The binder covered an exposed edge of a β-sheet on its target, the integron-associated effector binding protein domain-containing protein from Bacteria candidate phyla. That surface offered the backbone of an edge strand and, around it, a mixture of hydrophobic, polar and charged side chains. The binder was a minibinder of 82 residues. All structures and outcomes described here were computed rather than measured, and each effect reflects how favorably a prediction judged the interface.

Target sequence: MINKHIIGLKITTTNENNQAQEDINQLRKSFYDQANTELQTFKKEPYTYVVYTNYQGDFQQGNYDCYLGIASESTLTGFASCDIKLEKYQIFDFPYDNPQDTLEARKTIWADQSLKRAYLADLEIYDFEHNRLQIIISTIED

Starting binder sequence: GGKFKFKANLDLEDVFEVVKEFRKLAKKHGAKINYALYDDSEETLYVYYSFPEPNPKLEEIIENLKKEMEKYLEEFLKKKAQ

Co-folded model of the target and the binder:
């Protein structure tokens, strides 16, 4: 079971017309320009989290929420928060040096045709100190 | 390349820790772990590896690496159960 409370910044975006690429780039800039410094005191783990959740309609073309933040026990005024609780999932663990590695990791995951996504929540967990990326995909079985 | 398969009940933090050590063991033997996959429904850790350089004793090295990984994982699980 995965149970995490994430605080940070939130956007709603879509993969249509490459909108997600632009919106997530802006989210990342906002996070490191403003939020990251304020959140350091509340950070329980040395990791940065990206959470994809609240998928709407057609999961490939619909809207979804994206959080960029840190794990915490607190909720902090001025920041968005989300609670992630997953009972069924797969964990992919990749080396990480730069953002291109995230793109390659996603390609590896999406090539896995046995993967049955639940679209509950999916996480990217960055450990920059140890050059590692974990990607957690919510699944519907067994 | 190839893959190893390990049966184990691991939570998220366990996978993180075990794969970290597995990468150290692989590096010691000249292997690269391309990625690992933990399937919670199967309680199985898959480790996908490759050797970037050819080696005439590759089969022996692979077997020894797998044995070291198995030994580490058994010791890890014993400590977790305490």
């Amino acid at each position: 079971m995965i149970n995490k409370h994430i605080i940070g910044l939130k956007i709603t975006t879509t993969n249509e017309n490459n909108q997600a690429q632009e919106d997530i780039n802006q989210l990342r800039k906002s996070f490191y320009d403003q939020a990251n410094t304020e959140l350091q005191t509340f950070k329980k783990e040395p990791y940065t989290y990206v959470v994809y959740t609240n998928y709407q309609g057609d999961f490939q073309q619909g809207n979804y929420d994206c959080y960029l933040g840190i794990a915490s026990e607190s909720t902090l005024t001025g920041f968005a928060s989300c609670d992630i609780k997953l009972e069924k999932y797969q964990i992919f663990d990749f080396p990480y040096d730069n953002p291109q590695d995230t793109l390659e990791a996603r390609k590896t995951i999406w090539a896995d045709q046995s993967l049955k996504r639940a679209y509950l929540a999916d996480l990217e967990i960055y450990d920059f100190e140890h050059n590692r990326l974990q990607i957690i995909i919510s699944t519907i079985e067994d | 390349g190839g893959k190893f398969k390990f049966k184990a009940n691991l939570d998220l933090e366990d996978v993180f820790e075990v794969v970290k050590e597995f990468r150290k063991l692989a590096k010691k033997h000249g292997a690269k772990i391309n990625y690992a996959l933990y399937d919670d429904s199967e309680e199985t850790l898959y480790v996908y590896y490759s050797f970037p350089e050819p080696n005439p004793k590759l089969e022996e090295i692979i077997e020894n690496l797998k044995k070291e990984m198995e030994k580490y994982l058994e010791e890890f699980l014993k400590k977790k159960a305490q």

In the starting model, the binder's second strand ran alongside the target's edge strand, with backbone hydrogen bonds from binder A36 to target D93 and from binder Y38 to target I91. Binder Y35, L37 and D39 met the target's side chains along this seam, and binder D40, in the following loop, rested against target Y89.

The binder's first helix covered the neighboring part of the sheet. Its L12 and V15 lay against target I91, with L12 also reaching target I136, while its F16 sat among target Y47, D127, R132 and Q134. Binder V19 touched target D93, and salt bridges joined binder E13 to target K4 and binder R23 to target D93. Each variant was made from the running best, initially the starting design, and was compared with it.

For this binder, Y35→F was predicted to hinder binding severely. The tyrosine, on the binder's second strand, had rested against target F92, F94 and T108. Phenylalanine stayed with F94 and T108 but lost F92. The two side chains differ only by a hydroxyl, so that group may have helped to seat the ring, although no hydrogen bond from it to the target was evident. The starting design remained the running best.

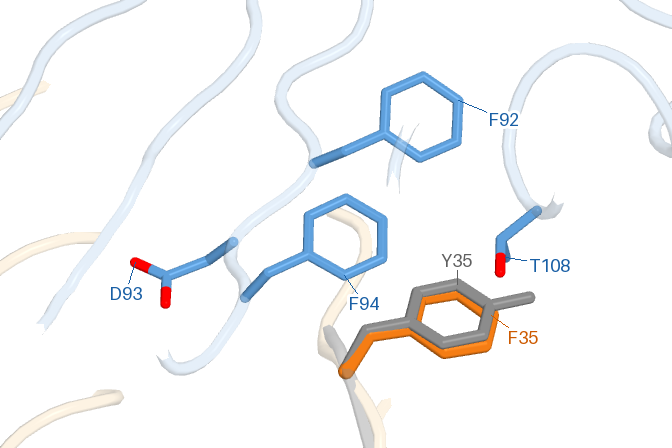
Binder Y35→F beside target F92, D93, F94 and T108, with the old side chain in gray, the new one in orange and the target's residues in blue. Each close-up shows one of several predicted models, with close polar atoms joined by dashes; the description keeps to bonds found in a majority of the models.

In silico, F16→L lowered the expected affinity for the target sharply. The phenylalanine had projected from the first helix toward target Y47, D127, R132 and Q134, where a broad, flat ring could cover parts of several side chains at once. The leucine variant could not be placed reliably on the target, so its contacts were unknown. A shorter, branched side chain may have covered this patch too poorly, and the substitution was dropped.

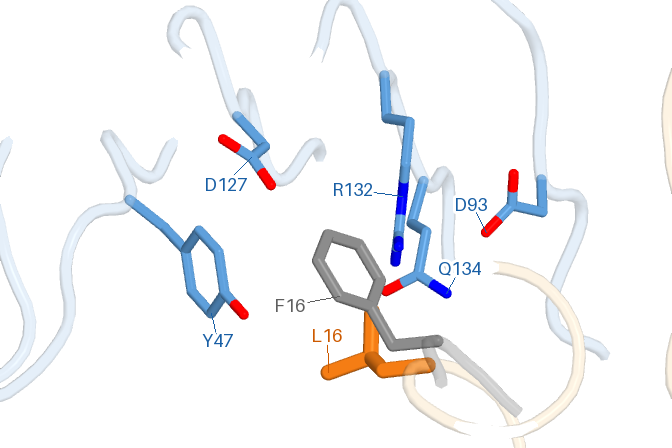
Binder F16→L, shown with target Y47, D93, D127, R132 and Q134.

With K20→E, the binder appeared in the model to hold the target more tightly. The lysine, one helical turn beyond binder F16, had only grazed target R132, and both carried a positive charge. Glutamate formed a salt bridge with that arginine. Exchanging a possible repulsion for an attraction was the likely source of the gain, especially as binder R23 put another positive charge nearby. This variant became the running best, and E20 was carried forward.

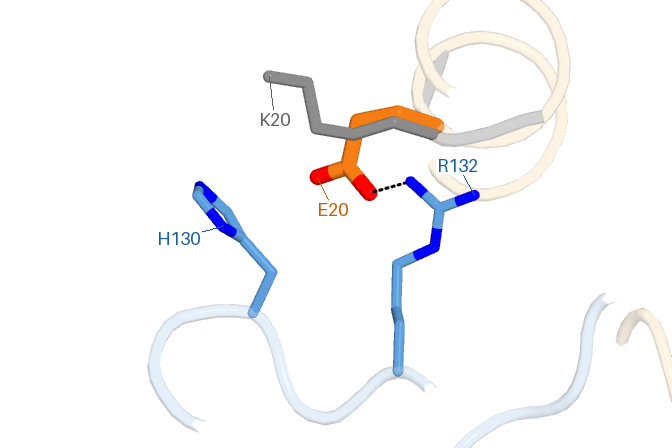
Binder K20→E near target H130 and R132.

F16→L, now made alongside E20, was predicted to hinder binding. In the running best, binder F16 lay against target D127, R132 and Q134, and its backbone formed a hydrogen bond with R132. Leucine preserved that bond and touched Y47 and Q134, but its side chain no longer covered D127 or R132. The penalty was milder than before, perhaps because the new salt bridge helped to hold the helix in place. Phenylalanine was retained.

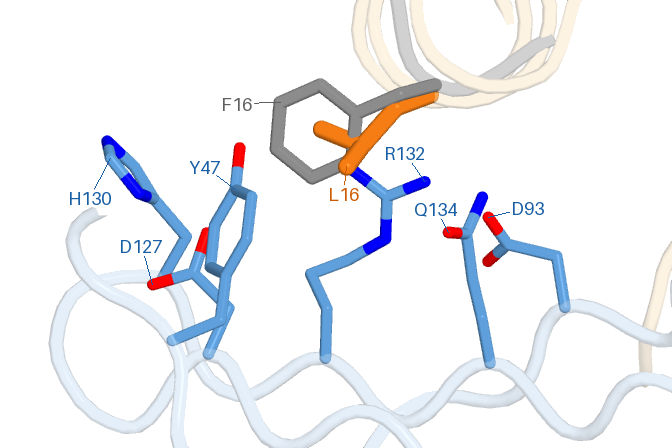
Binder F16→L among target Y47, D93, D127, H130, R132 and Q134.

In silico, Y35→F on the same background reduced the expected affinity. This time phenylalanine touched target F92, F94 and T108, just as tyrosine did, so the contacts did not explain the loss. The repeat also showed that separation from F92 could not be the whole reason for the earlier result. The hydroxyl seemed to matter in both settings, and binder Y35 stayed.

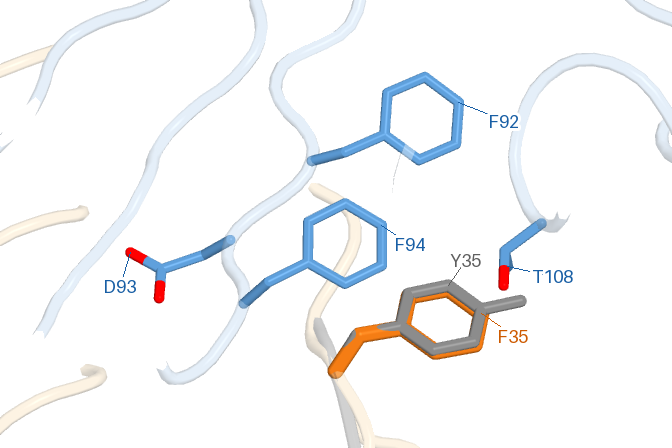
Binder Y35→F next to target F92, D93, F94 and T108.

With L37→M, the modelled binder appeared to bind about as tightly as the running best. Leucine, in the binder's second strand, had leaned on target Q90 and F92, and methionine met the same residues. Both are hydrophobic and similar in volume, so the flexible methionine presumably filled much the same space. With nothing gained, leucine was kept.

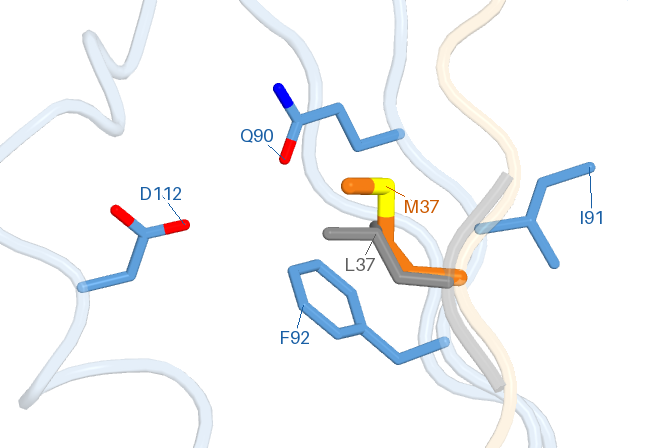
Binder L37→M with target Q90, I91, F92 and D112.

For this binder, E20→D was essentially neutral for predicted binding. Aspartate is one methylene shorter than glutamate, yet it still formed the salt bridge from the first helix to target R132. The long, mobile arginine could probably accommodate either partner, which suggested that charge mattered more here than exact reach. The running best kept E20.

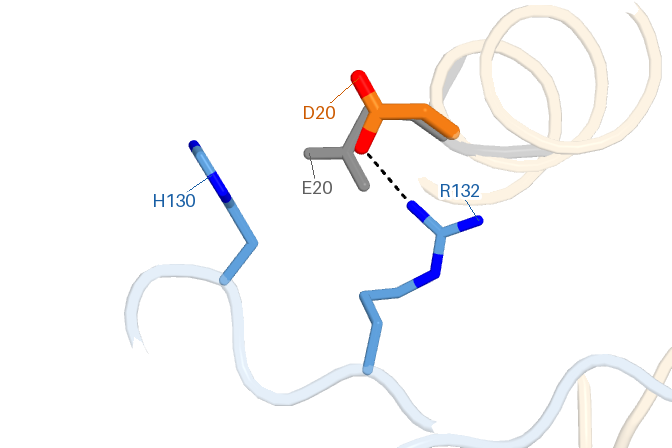
Binder E20→D near target H130 and R132.

In silico, S41→A left the expected affinity about where it was. This residue sat in the loop after the binder's second strand, and neither serine nor alanine made any lasting contact with the target. Removing the hydroxyl therefore had no obvious interaction to disturb. The substitution was not carried forward.

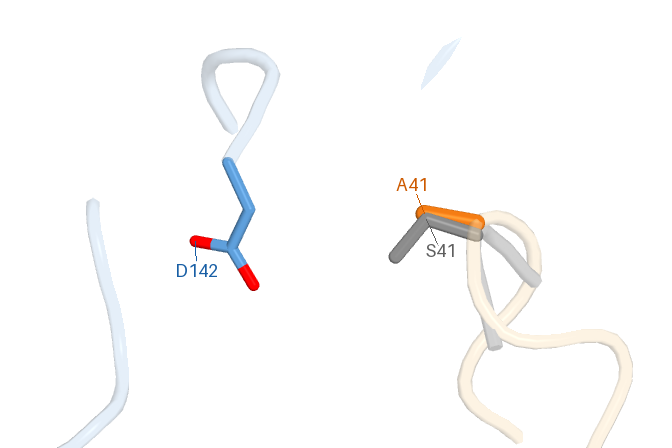
Binder S41→A, shown with target D142.

With V15→A, the binder appeared in the prediction to bind far less tightly. Valine had reached from the first helix to target I91, a hydrophobic side chain also contacted by binder L12 and Y38. Alanine scarcely reached it. Trimming away the valine's methyl groups probably left a gap in this small nonpolar cluster, a loss that alanine's liking for helices would do little to repay. Valine stayed.

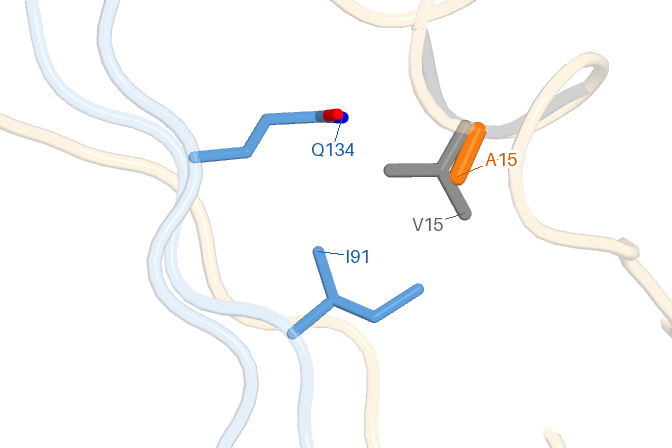
Binder V15→A beside target I91 and Q134.

L37→F was predicted to be a major hindrance to binding. Leucine had fitted against target Q90 and F92, whereas the phenylalanine variant yielded no trustworthy arrangement of the complex. An aromatic ring might seem a natural partner for F92, but it is larger and stiffer than leucine or the tolerated methionine. It may have crowded the seam between the paired strands, though there were no reliable contacts to confirm this. The variant was set aside.

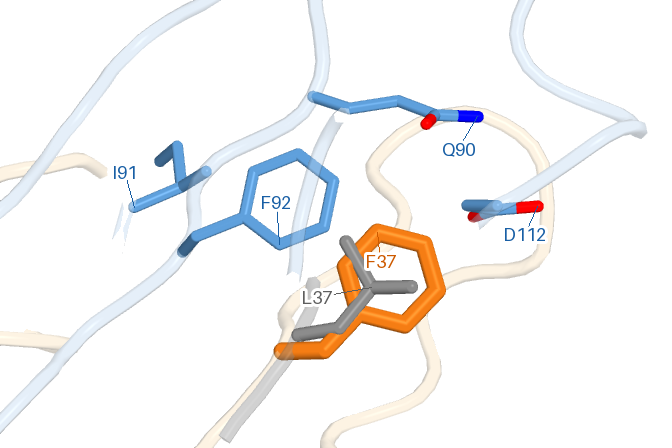
Binder L37→F with target Q90, I91, F92 and D112.

In silico, V15→W caused a steep fall in expected affinity. The valine's contact with target I91 could not be compared with a new one, because the position of this variant on the target was uncertain. Tryptophan's large double ring probably could not fit between the helix and the sheet. Together with the alanine result, this suggested a space closely matched to valine, which was retained.

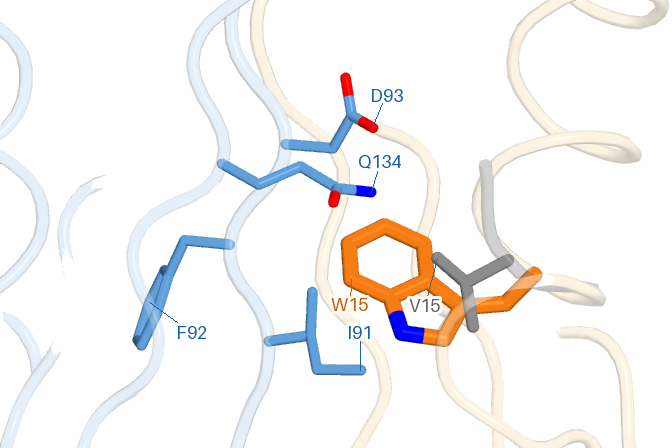
Binder V15→W laid onto the earlier design's pose, with target I91, F92, D93 and Q134.

With F16→M, the modelled binder appeared to hold the target roughly as well as before. Methionine gave up the ring's side-chain contacts with target D127 and R132, touched Y47 and Q134, and kept the backbone hydrogen bond to R132. These were the same contacts that leucine had made while faring worse, so the contacts alone did not explain the difference. Methionine's longer, more pliable chain may have suited the surface better. An aromatic ring was evidently not essential, but F16 remained in the running best.

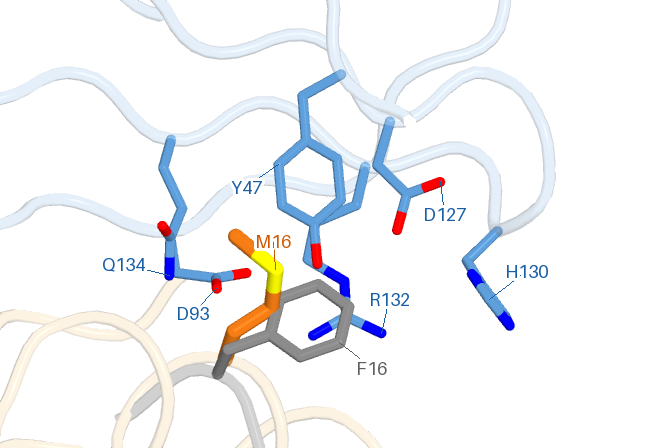
Binder F16→M among target Y47, D93, D127, H130, R132 and Q134.

For this binder, D40→N was predicted to help binding greatly. The aspartate, just beyond the second strand, had simply rested against target Y89. Asparagine formed hydrogen bonds to the backbone of target E87 and Y89 and lay against K88 and Y89, while its own backbone also bonded to that of Y89. The two residues are nearly the same size, but an amide can donate hydrogen bonds to backbone carbonyls, which a charged carboxylate cannot. That ability probably secured the loop and extended the strand pairing, and removing a negative charge near target E87 may also have helped. This variant, carrying E20 and N40, became the running best.

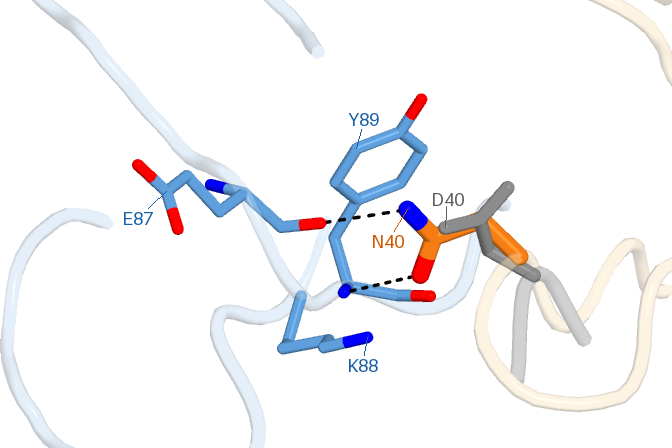
Binder D40→N alongside target E87, K88 and Y89.

In silico, R23→N had little effect on the expected affinity. The arginine, on the first helix, had formed a salt bridge with target D93 and a hydrogen bond to its backbone, but it also lay close to the like-charged target R132. Asparagine lost the bonds to D93 and only brushed R132, while binder V19 gained a contact with R132. Relief of the repulsion and the new contact may have offset the lost bonds. The running best kept R23.

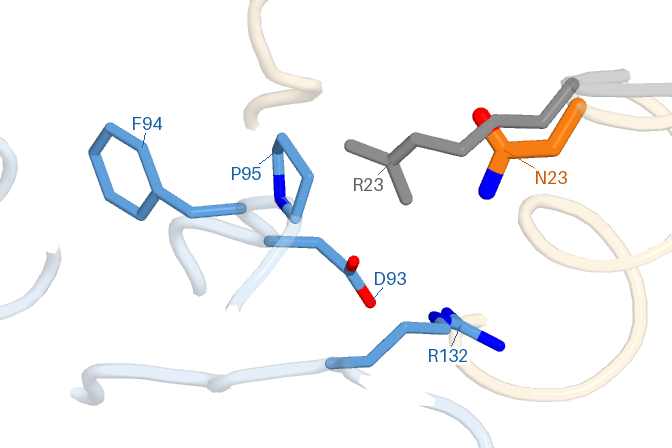
Binder R23→N near target D93, F94, P95 and R132.

With Y35→N, the binder appeared in the model to bind much less tightly. Tyrosine had spanned target F92, F94 and T108, whereas the short, polar asparagine reached only F94. A polar group without the ring thus did not suffice, just as the ring without its hydroxyl had not. The patch seemed to need the whole tyrosine, which was kept.

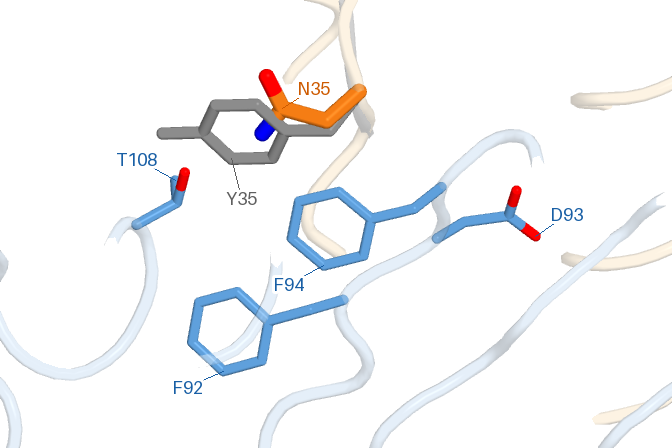
Binder Y35→N beside target F92, D93, F94 and T108.

V19→E was predicted to hinder binding heavily. Valine had faced target D93 from the first helix, and glutamate remained in contact with it. The partner was unchanged, but a carboxylate now stood against another carboxylate. Repulsion and the cost of partly burying a charge were plausible causes. The acid that had helped at neighboring binder position 20 had met an arginine instead. Binder V19 was retained.

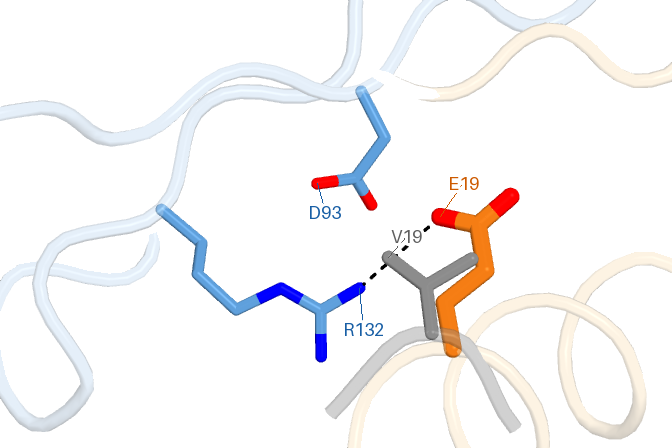
Binder V19→E with target D93 and R132.

In silico, A36→K brought a large drop in expected affinity. Alanine, in the second strand, had contributed a backbone hydrogen bond to target D93. Lysine kept that bond, pressed against D93 and formed a salt bridge with it. Elsewhere, however, binder R23 lost both its salt bridge and its hydrogen bond to D93, and binder F16 lost contact with target D127. Since R23→N had given up the same bonds at little cost, their loss was unlikely to be the whole explanation. The long lysine may have crowded the interface and shifted the helix. Alanine stayed.

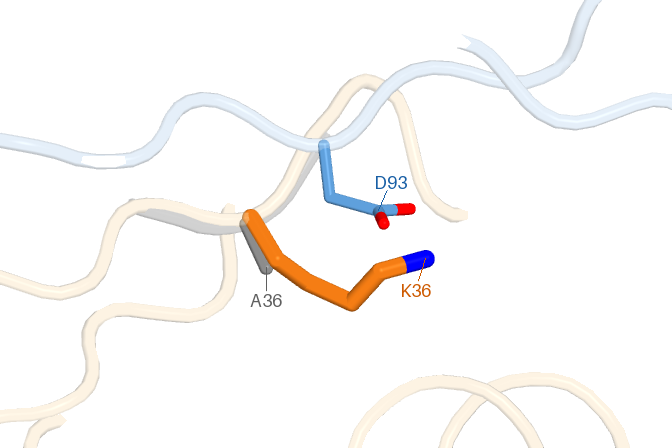
Binder A36→K next to target D93.

With L37→M, now in the presence of N40, the binder again appeared to bind about equally well in the prediction. Methionine reproduced leucine's contacts with target Q90 and F92. The agreement across both backgrounds supported the idea that this strand position accepted a medium-sized hydrophobic side chain of either shape. Leucine was retained.

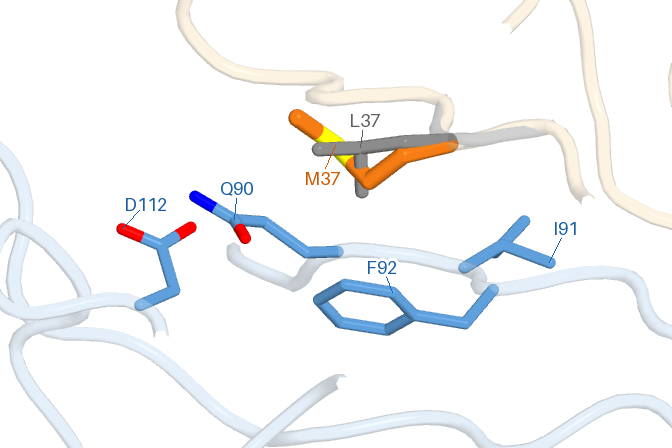
Binder L37→M shown with target Q90, I91, F92 and D112.

The best design overall carried K20→E + D40→N. It was predicted to bind far better than the starting design, and its interface was modelled with confidence.

Final binder sequence: GGKFKFKANLDLEDVFEVVEEFRKLAKKHGAKINYALYDNSEETLYVYYSFPEPNPKLEEIIENLKKEMEKYLEEFLKKKAQ

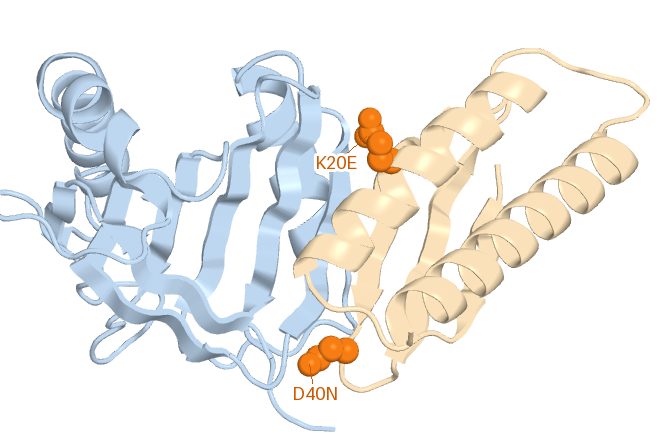
The whole final complex, with the target in pale blue, the binder in pale orange and the side chains that differ from the start as orange spheres.

Taken together, the predictions favored a binder that paired with the target's edge strand at I91 and D93 and continued that pairing to Y89. The largest gain came from asparagine at binder position 40, whose neutral amide suited the backbone of target E87 and Y89. They also favored an acid at binder position 20, either glutamate or aspartate, opposite target R132.

The nonpolar contacts called for a close fit. The models preferred tyrosine at binder position 35 against target F92, F94 and T108, valine at 15 against target I91, leucine or methionine at 37 against target Q90 and F92, and phenylalanine or methionine at 16 near target Q134. Binder positions 23 and 41 tolerated the substitutions tried, while L12, E13, Y38 and D39 made contacts but went untested. The choices to avoid, by these predictions, were phenylalanine or asparagine at binder position 35, leucine at 16, a much smaller or larger residue at 15, and a bulky ring at 37. Beside target D93, the models favored small, uncharged side chains at binder positions 19 and 36 over glutamate and lysine respectively, even when the lysine offered a salt bridge of its own.